Engineer: This site sets a mixed chemical problem: greasy strand residues lie beside a lysine and a polar loop containing glycine. A binder has to cover the grease without stranding the polar groups. What are we working with?

Analyst: The target is the ubiquitin-like domain of RAD23a, a probable ubiquitin receptor from Arabidopsis thaliana. The binder is a nanobody. Every structure and every verdict on binding here is computed; no affinity has been measured.

Engineer: Here are the starting sequences, each numbered from one along its chain.

Target: MKLTVKTLKGSHFEIRVLPTDTIMAVKKNIEDSQSKDNYPCGQQLLIHNGKVLKDETTLVENKVTEEGFLVVMLSKS

Starting nanobody: QVQLQESGGGLVQAGGSLRLSCAASGSIDSSHLRTWYRQAPGKQREWVATMLSDGGTYYASSVEGRFTLSRDNAKNTVYLQMNSLKPEDTAVYYCNLDWRQREYWGQGTQVTVSS

Predicted complex (target, then binder):
Amino acid sequence: MKLTVKTLKGSHFEIRVLPTDTIMAVKKNIEDSQSKDNYPCGQQLLIHNGKVLKDETTLVENKVTEEGFLVVMLSKS
Amino acid sequence: QVQLQESGGGLVQAGGSLRLSCAASGSIDSSHLRTWYRQAPGKQREWVATMLSDGGTYYASSVEGRFTLSRDNAKNTVYLQMNSLKPEDTAVYYCNLDWRQREYWGQGTQVTVSS
Repeated sequence: MKLTVKTLKGSHFEIRVLPTDTIMAVKKNIEDSQSKDNYPCGQQLLIHNGKVLKDETTLVENKVTEEGFLVVMLSKS
Repeated sequence: QVQLQESGGGLVQAGGSLRLSCAASGSIDSSHLRTWYRQAPGKQREWVATMLSDGGTYYASSVEGRFTLSRDNAKNTVYLQMNSLKPEDTAVYYCNLDWRQREYWGQGTQVTVSS
């Protein structure tokens, strides 16, 4: 499925994922497609419906669909 | 339909403080993301601060320690307390709401910090 990812800077990009992919796998996909320098997977926070998604859960467990988007931010707090 | 209204902007001297408000109209639940952005003339829009649905807060490094998010759930309002303001904080401040996979923007409120 195609998954839309929104950055905090207001830009959007799409990645291709399986509904059974873990959140960690999604973070690695973002790192590979958008650059390790810009989106190192160990610093990524993925947010859906205002909540940070846990690495060991899957997209389907979190009810993520093609009609929606995830927000990606980098943790520096 | 959700509408956002920013308020609290104005002119302030460097070192001063302002509190911005972002009120959401309409029926929304707590499962939303509230974010402040700012844009100075001729520059790209910049992320300032984000409040998660559980109340967790994150700040851009340029404002951390000076700006504080808070909220009033009864009024569906998020506040940005801006302390120790600098001329570089001068911008239009925009409120953004992500709710039920949709994005909403306010019209912005001007903050001007004079030296």

Analyst: On the target, L45, I47, V71 and M73 form the greasy strands, K6 supplies positive charge, and N49, G50 and K51 sit in a loop. In the modelled complex, the binder's L33 and L52 cover I47, W47 and Y58 reach M73, S53 hydrogen-bonds to G50, and D98 and E103 both pair with K6.

Engineer: The first edit is L52R, in CDR2. L52 rests against the target's I47. Is binding predicted to be worse or better with it?

Analyst: Much worse. The model finds no trustworthy placement for R52, so its new contacts can't be read. A likely reason is that a charged side chain replaces a greasy one beside isoleucine.

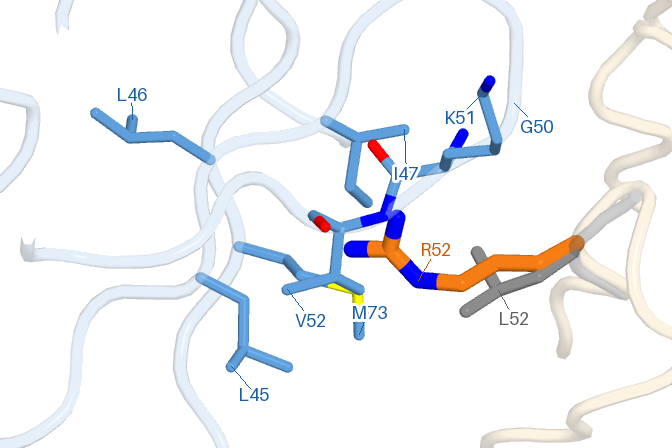
Close-up of L52R laid onto the earlier design's pose, with the old side chain gray, the new one orange and target residues L45, L46, I47, G50, K51, V52 and M73 blue. Throughout, dashed lines are the polar contacts of just the one model drawn; the description keeps to bonds found in a majority of the models.

Engineer: Next is D98F/E103R, both in CDR3. D98 and E103 each form a salt bridge with the target's K6, and D98 also touches F69. Is this a stronger or weaker predicted binder than the incumbent, still the starting design?

Analyst: Much weaker. Neither new side chain gets a reliable position. Removing two acids and adding an arginine near a lysine probably costs charge pairing, though the design can't separate the two edits.

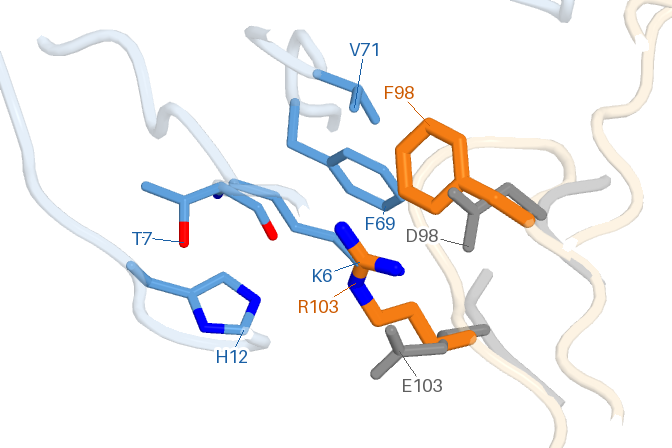
Close-up of D98F/E103R laid onto the earlier design's pose, with target residues K6, T7, H12, F69 and V71.

Engineer: Now H32N/R100D, in CDR1 and CDR3. H32 lightly grazes the target's N49 and G50, and R100 grazes N49. Would this design be expected to bind less well than the incumbent?

Analyst: No, it is predicted to bind better, so both edits carry forward. N32 and D100 touch the loop as lightly as before, while the binder's Q101 gains a hydrogen bond to T65. The contacts explain little, and neither edit can claim the credit.

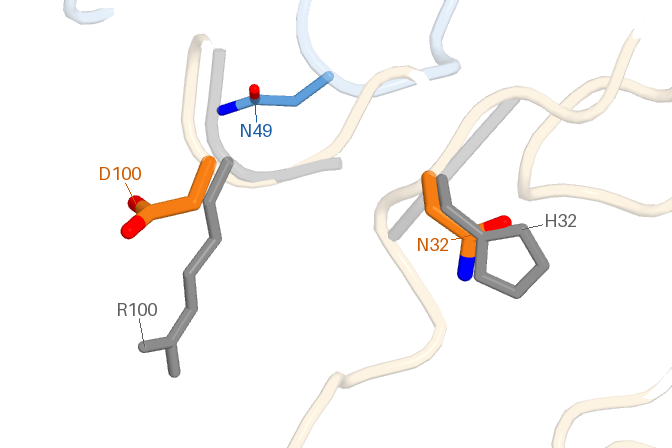
Close-up of H32N/R100D beside target residue N49.

Engineer: With N32 and D100 in the incumbent, the next edit is S53T in CDR2. S53 hydrogen-bonds to G50's backbone through both its side chain and its own backbone, and rests on G50. Is predicted binding worse or better?

Analyst: Worse. T53 keeps both hydrogen bonds and adds contact with K51, so lost contacts don't explain it. The extra bulk may simply sit less comfortably here.

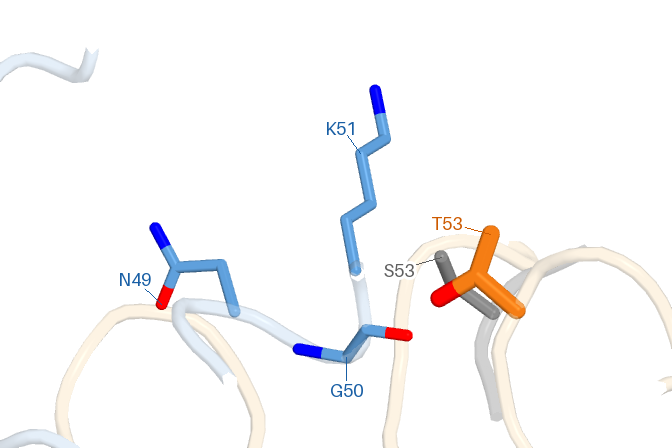
Close-up of S53T with target residues N49, G50 and K51.

Engineer: S31F/S53L pairs CDR1 with CDR2. S31 brushes N49 and K51; S53 holds G50 as before. Is the design a stronger or weaker predicted binder than the incumbent?

Analyst: Much weaker. The model can't settle where F31 or L53 goes. Leucine has no side-chain group to replace serine's hydrogen bond, which may contribute, but F31 changes at the same time.

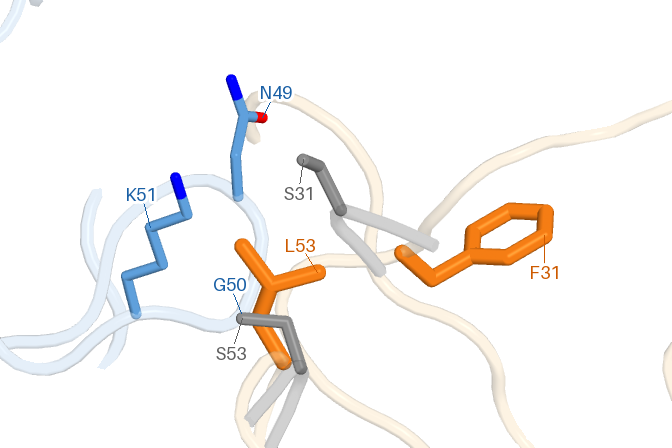
Close-up of S31F/S53L laid onto the earlier design's pose, with target residues N49, G50 and K51.

Engineer: L52R comes up again, now on the incumbent with N32 and D100. L52 still lies against I47. Would it be predicted to bind less well?

Analyst: Yes, much less well. Again R52 has no dependable pose. The changed background doesn't rescue it, consistent with a poor match between charge and this greasy spot.

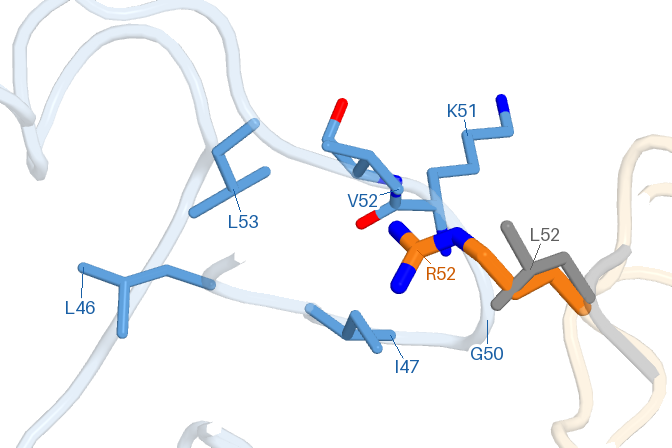
Close-up of L52R laid onto the earlier design's pose, with target residues L46, I47, G50, K51, V52 and L53.

Engineer: S53G/D98E trims one side chain and lengthens another. S53 holds G50; D98 pairs with K6 and touches F69. Is binding predicted to be worse or better?

Analyst: Worse. G53 keeps only the backbone-to-backbone hydrogen bond, since glycine has no side chain to make the other. E98 still touches F69 but loses the salt bridge with K6. Elsewhere, Q101 swaps its T65 bond for bonds to N49 and F69's backbone, L33 leaves G50, and N96 loses its hydrogen bond to K6. The blame can't be divided between the edits.

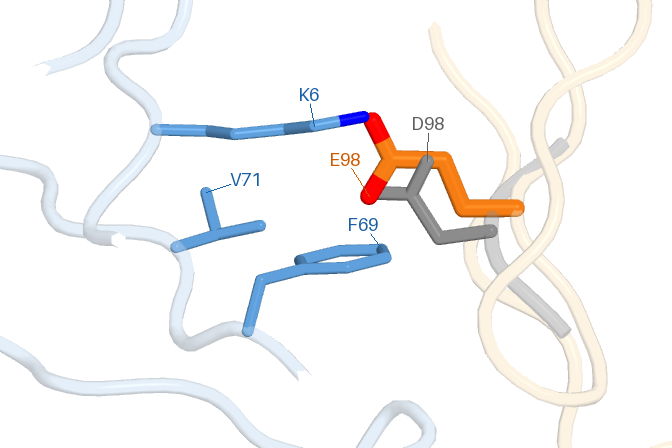
Close-up of D98E with target residues K6, F69 and V71.

Engineer: L52P/D100N touches CDR2 and CDR3. L52 rests on I47, and D100 lightly meets N49. Is this design predicted to be stronger or weaker than the incumbent?

Analyst: Neither; it comes out about on par, and the incumbent stays. P52 moves its contact from I47 to the target's V52, and N100 still only grazes N49. S31 gains a hydrogen bond to N49's backbone and T50 reaches M73, while L33 and S53 lose contact with G50 and N96 loses K6. Those gains and losses may offset each other.

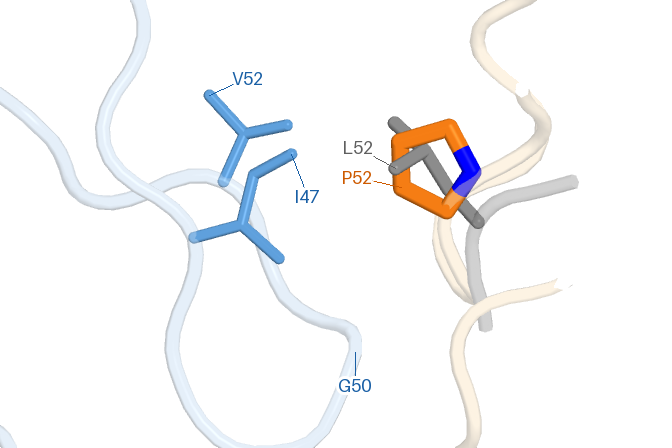
Close-up of L52P with target residues I47, G50 and V52.

Engineer: E103P is a single edit in CDR3. E103 lies along K6 and forms a salt bridge with it. Would the design be expected to bind less well?

Analyst: Yes, much less well. P103 has no reliable pose. Proline carries no charge to offer K6, which probably hurts.

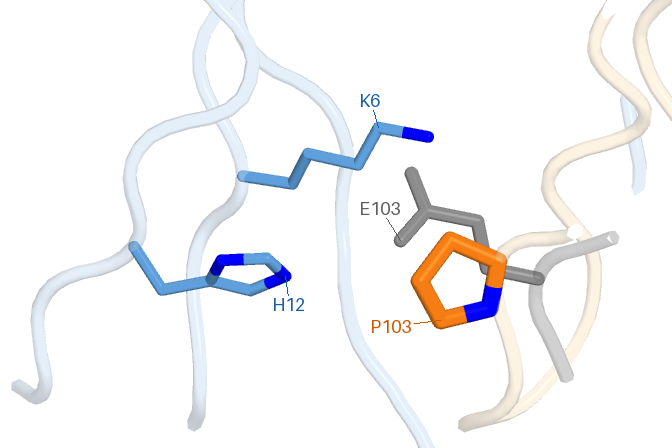
Close-up of E103P laid onto the earlier design's pose, with target residues K6 and H12.

Engineer: S53Q/Y58S changes two CDR2 residues. S53 hydrogen-bonds to G50, and Y58 covers L45 and M73. Is predicted binding worse or better?

Analyst: Much worse, with neither new residue confidently placed. Serine is too small to replace tyrosine's broad greasy contact, a plausible part of the loss, but Q53 may matter too.

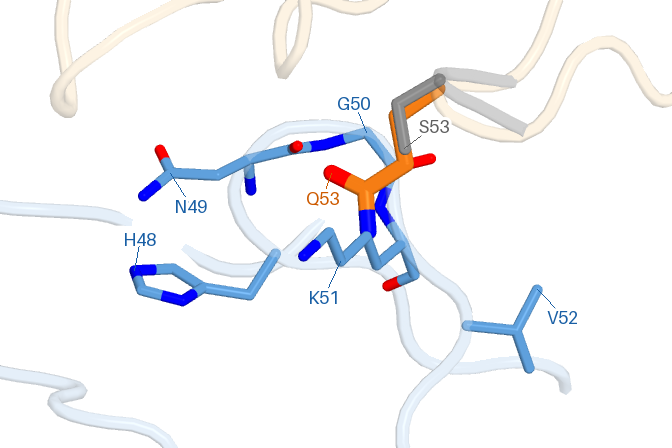
Close-up of S53Q laid onto the earlier design's pose, with target residues H48, N49, G50, K51 and V52.

Engineer: S53V/E103A removes polar groups at both ends. S53 bonds to G50; E103 pairs with K6. Is this a stronger or weaker predicted binder?

Analyst: Weaker. The poses of V53 and A103 are too uncertain to read. Neither valine nor alanine can restore the polar side-chain contacts, though the result doesn't say which loss counts more.

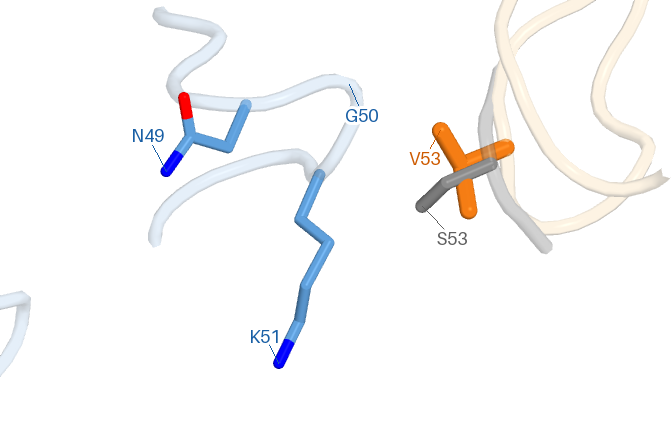
Close-up of S53V with target residues N49, G50 and K51.

Engineer: L33W enlarges a CDR1 residue. L33 sits over I47, G50 and V71. Would this design be predicted to bind less well than the incumbent?

Analyst: Yes, less well. W33 keeps all three contacts, but its neighbors suffer: S53 no longer rests on G50, N96 loses its bond to K6, and E103 loses some of its contact with K6. Q101 does reach E67. Tryptophan's size may be disturbing the surroundings.

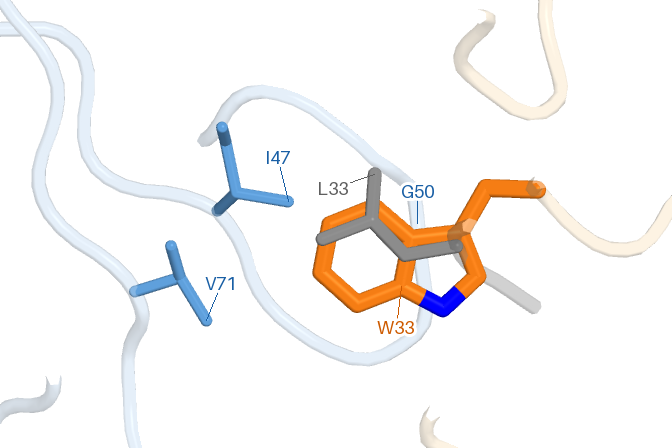
Close-up of L33W with target residues I47, G50 and V71.

Engineer: L33I/D98S tries a different greasy shape at 33 and a neutral residue at 98. L33 covers I47, G50 and V71; D98 pairs with K6 and touches F69. Is predicted binding worse or better?

Analyst: Much worse. Neither I33 nor S98 has a dependable pose. Losing the charge opposite K6 may contribute, but the edits can't be told apart.

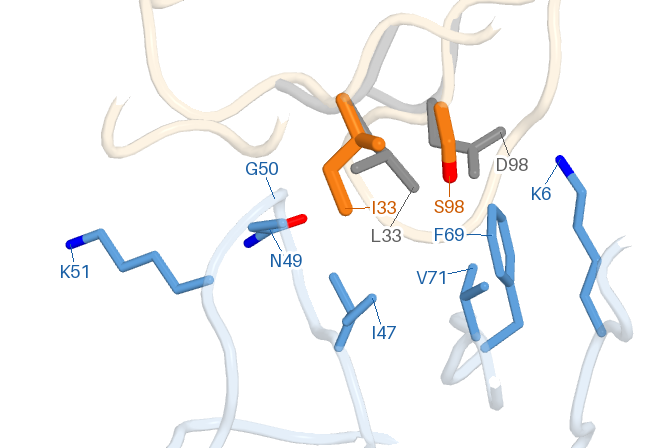
Close-up of L33I/D98S laid onto the earlier design's pose, with target residues K6, I47, N49, G50, K51, F69 and V71.

Engineer: Q101D is a single CDR3 edit. Q101 hydrogen-bonds to T65 and to G68's backbone, and rests on G68. Is the design a stronger or weaker predicted binder than the incumbent?

Analyst: Much stronger, and D101 carries forward. Its side chain hydrogen-bonds to H48 and N49, its backbone also bonds to N49, and it still touches G68. N32 gains a backbone-to-backbone bond with N49, and the binder's L52 now reaches the target's V52. A short, acidic side chain appears to suit this polar corner.

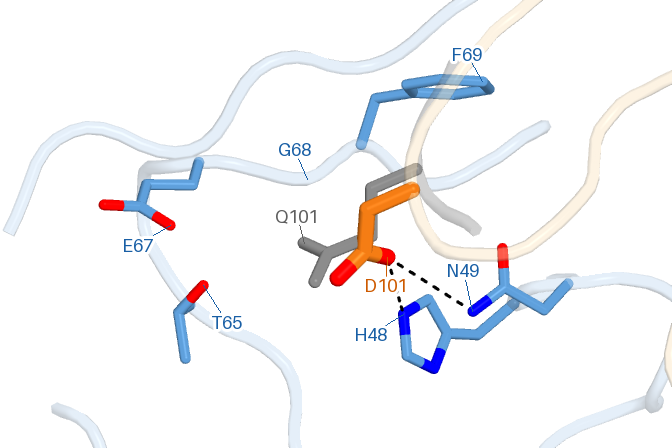
Close-up of Q101D with target residues H48, N49, T65, E67, G68 and F69.

Engineer: The incumbent now has N32, D100 and D101. N32Y/D101E changes two of them. N32 bonds to N49 through its backbone; D101 holds H48 and N49 and touches G68. Would this be expected to bind less well?

Analyst: Yes, much less well. Y32 only grazes N49 and G50. E101 keeps its side-chain bond to H48 and its backbone bond to N49, but loses the side-chain bond to N49. L52 also leaves V52. The pair leaves open whether Y32, E101 or both are at fault.

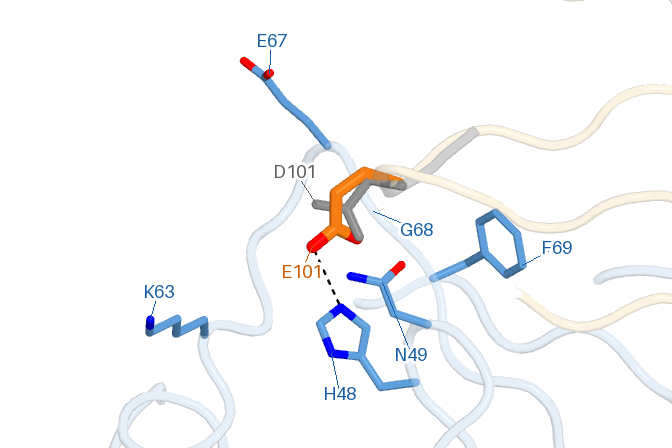
Close-up of D101E with target residues H48, N49, K63, E67, G68 and F69.

Engineer: L33M/Y59H is next. L33 covers I47, G50 and V71, while Y59 in CDR2 has no lasting contact with the target. Is predicted binding worse or better?

Analyst: Much worse. M33 keeps I47 and V71 but loses G50, and H59 still makes no steady contact. N32's bond to N49 and L52's contact with V52 also go. Methionine's different shape may fit less well, but Y59H isn't ruled out.

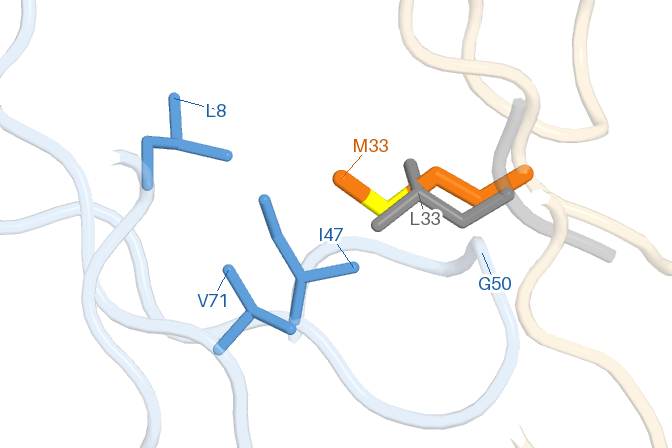
Close-up of L33M with target residues L8, I47, G50 and V71.

Engineer: Now D101E alone. D101 still bonds to H48 and N49 and touches G68. Is it a stronger or weaker predicted binder than the incumbent?

Analyst: Much weaker, so this edit is costly by itself. E101 again keeps H48 and the backbone bond to N49 but loses the side-chain bond to N49. N32's bond to N49 and L52's contact with V52 disappear too. The charge is unchanged, so glutamate's extra length is the likely problem.

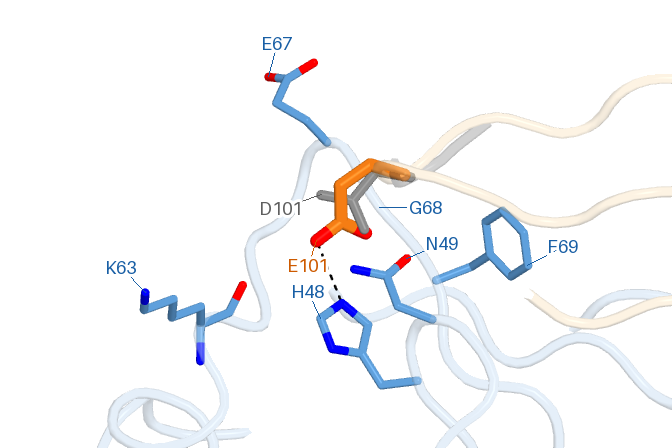
Close-up of D101E on its own, with target residues H48, N49, K63, E67, G68 and F69.

Engineer: D98I/D100R changes two CDR3 acids. D98 pairs with K6 and touches F69; D100 bonds to N49 through its backbone. Would this design be predicted to bind less well?

Analyst: No, it is predicted to bind better, and both edits carry forward. I98 keeps F69 but gives up the salt bridge, and R100, the starting residue restored, only grazes N49. Y37 loses L8 and N96 loses K6, so the contact changes alone don't explain the gain. Greasy isoleucine may suit F69 better than aspartate does, but R100 could also matter.

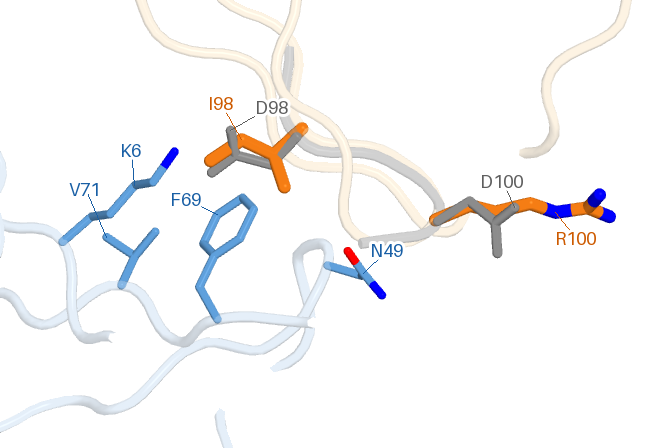
Close-up of D98I/D100R with target residues K6, N49, F69 and V71.

Engineer: With I98 and R100 in the incumbent, S30H/S31D edits CDR1. S30 has no steady target contact, and S31 only brushes N49. Is predicted binding worse or better?

Analyst: Neither; it is about unchanged, so the incumbent stays. H30 still lacks a steady contact and D31 still only brushes N49, which fits the flat result.

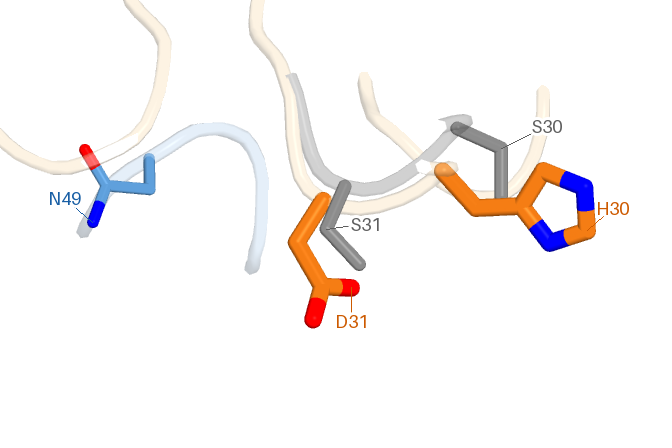
Close-up of S30H/S31D beside target residue N49.

Engineer: Which design finishes on top, and how does it differ from the start?

Analyst: The one carrying H32N, D98I and Q101D, with R100 back to its original identity. It is predicted to bind much better than the starting design.

Final nanobody: QVQLQESGGGLVQAGGSLRLSCAASGSIDSSNLRTWYRQAPGKQREWVATMLSDGGTYYASSVEGRFTLSRDNAKNTVYLQMNSLKPEDTAVYYCNLIWRDREYWGQGTQVTVSS

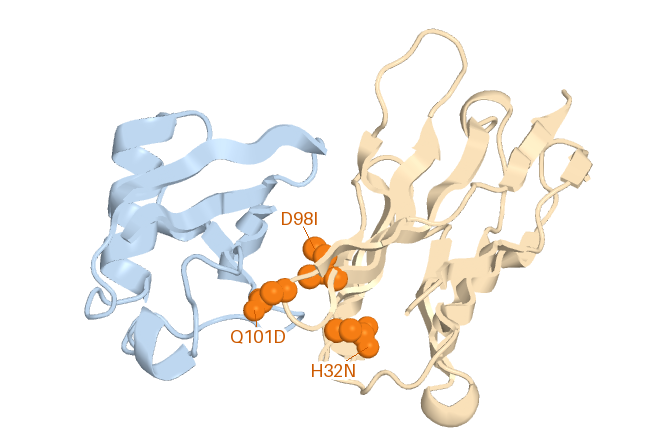
The whole final complex, with the target pale blue, the binder pale orange, and the side chains that differ from the start shown as orange spheres.

Engineer: So what does this target want from a binder?

Analyst: The predictions favor greasy side chains over the strands. Leucine at 33 covers I47 and V71; tryptophan loses there on its own, and isoleucine and methionine lose alongside other edits. Leucine at 52 suits I47 and V52. Arginine fails there twice, while proline holds level when paired with D100N. W47 and Y58 cover M73 with aromatic rings; W47 is never varied, and Y58S is tried only with S53Q.

Engineer: And the polar parts?

Analyst: Serine at 53 is favored beside G50: threonine alone is worse, and glycine, leucine, glutamine and valine all lose in pairs. At 101, aspartate suits H48 and N49, and even glutamate is too much of a change. At 103, keep an acid for K6: proline alone is much worse, and arginine and alanine lose in company. At 98, isoleucine beside F69 looks favorable, but it arrives with R100, and phenylalanine fails there only alongside E103R. N32 bonds to N49 through its backbone, and its benefit is likewise unseparated from a partner edit.

Engineer: What should a designer avoid?

Analyst: Charge against I47, extra bulk at 33 or 53, and losing the acid that faces K6. Edits at 30 and 31 that make little contact seem to offer little return.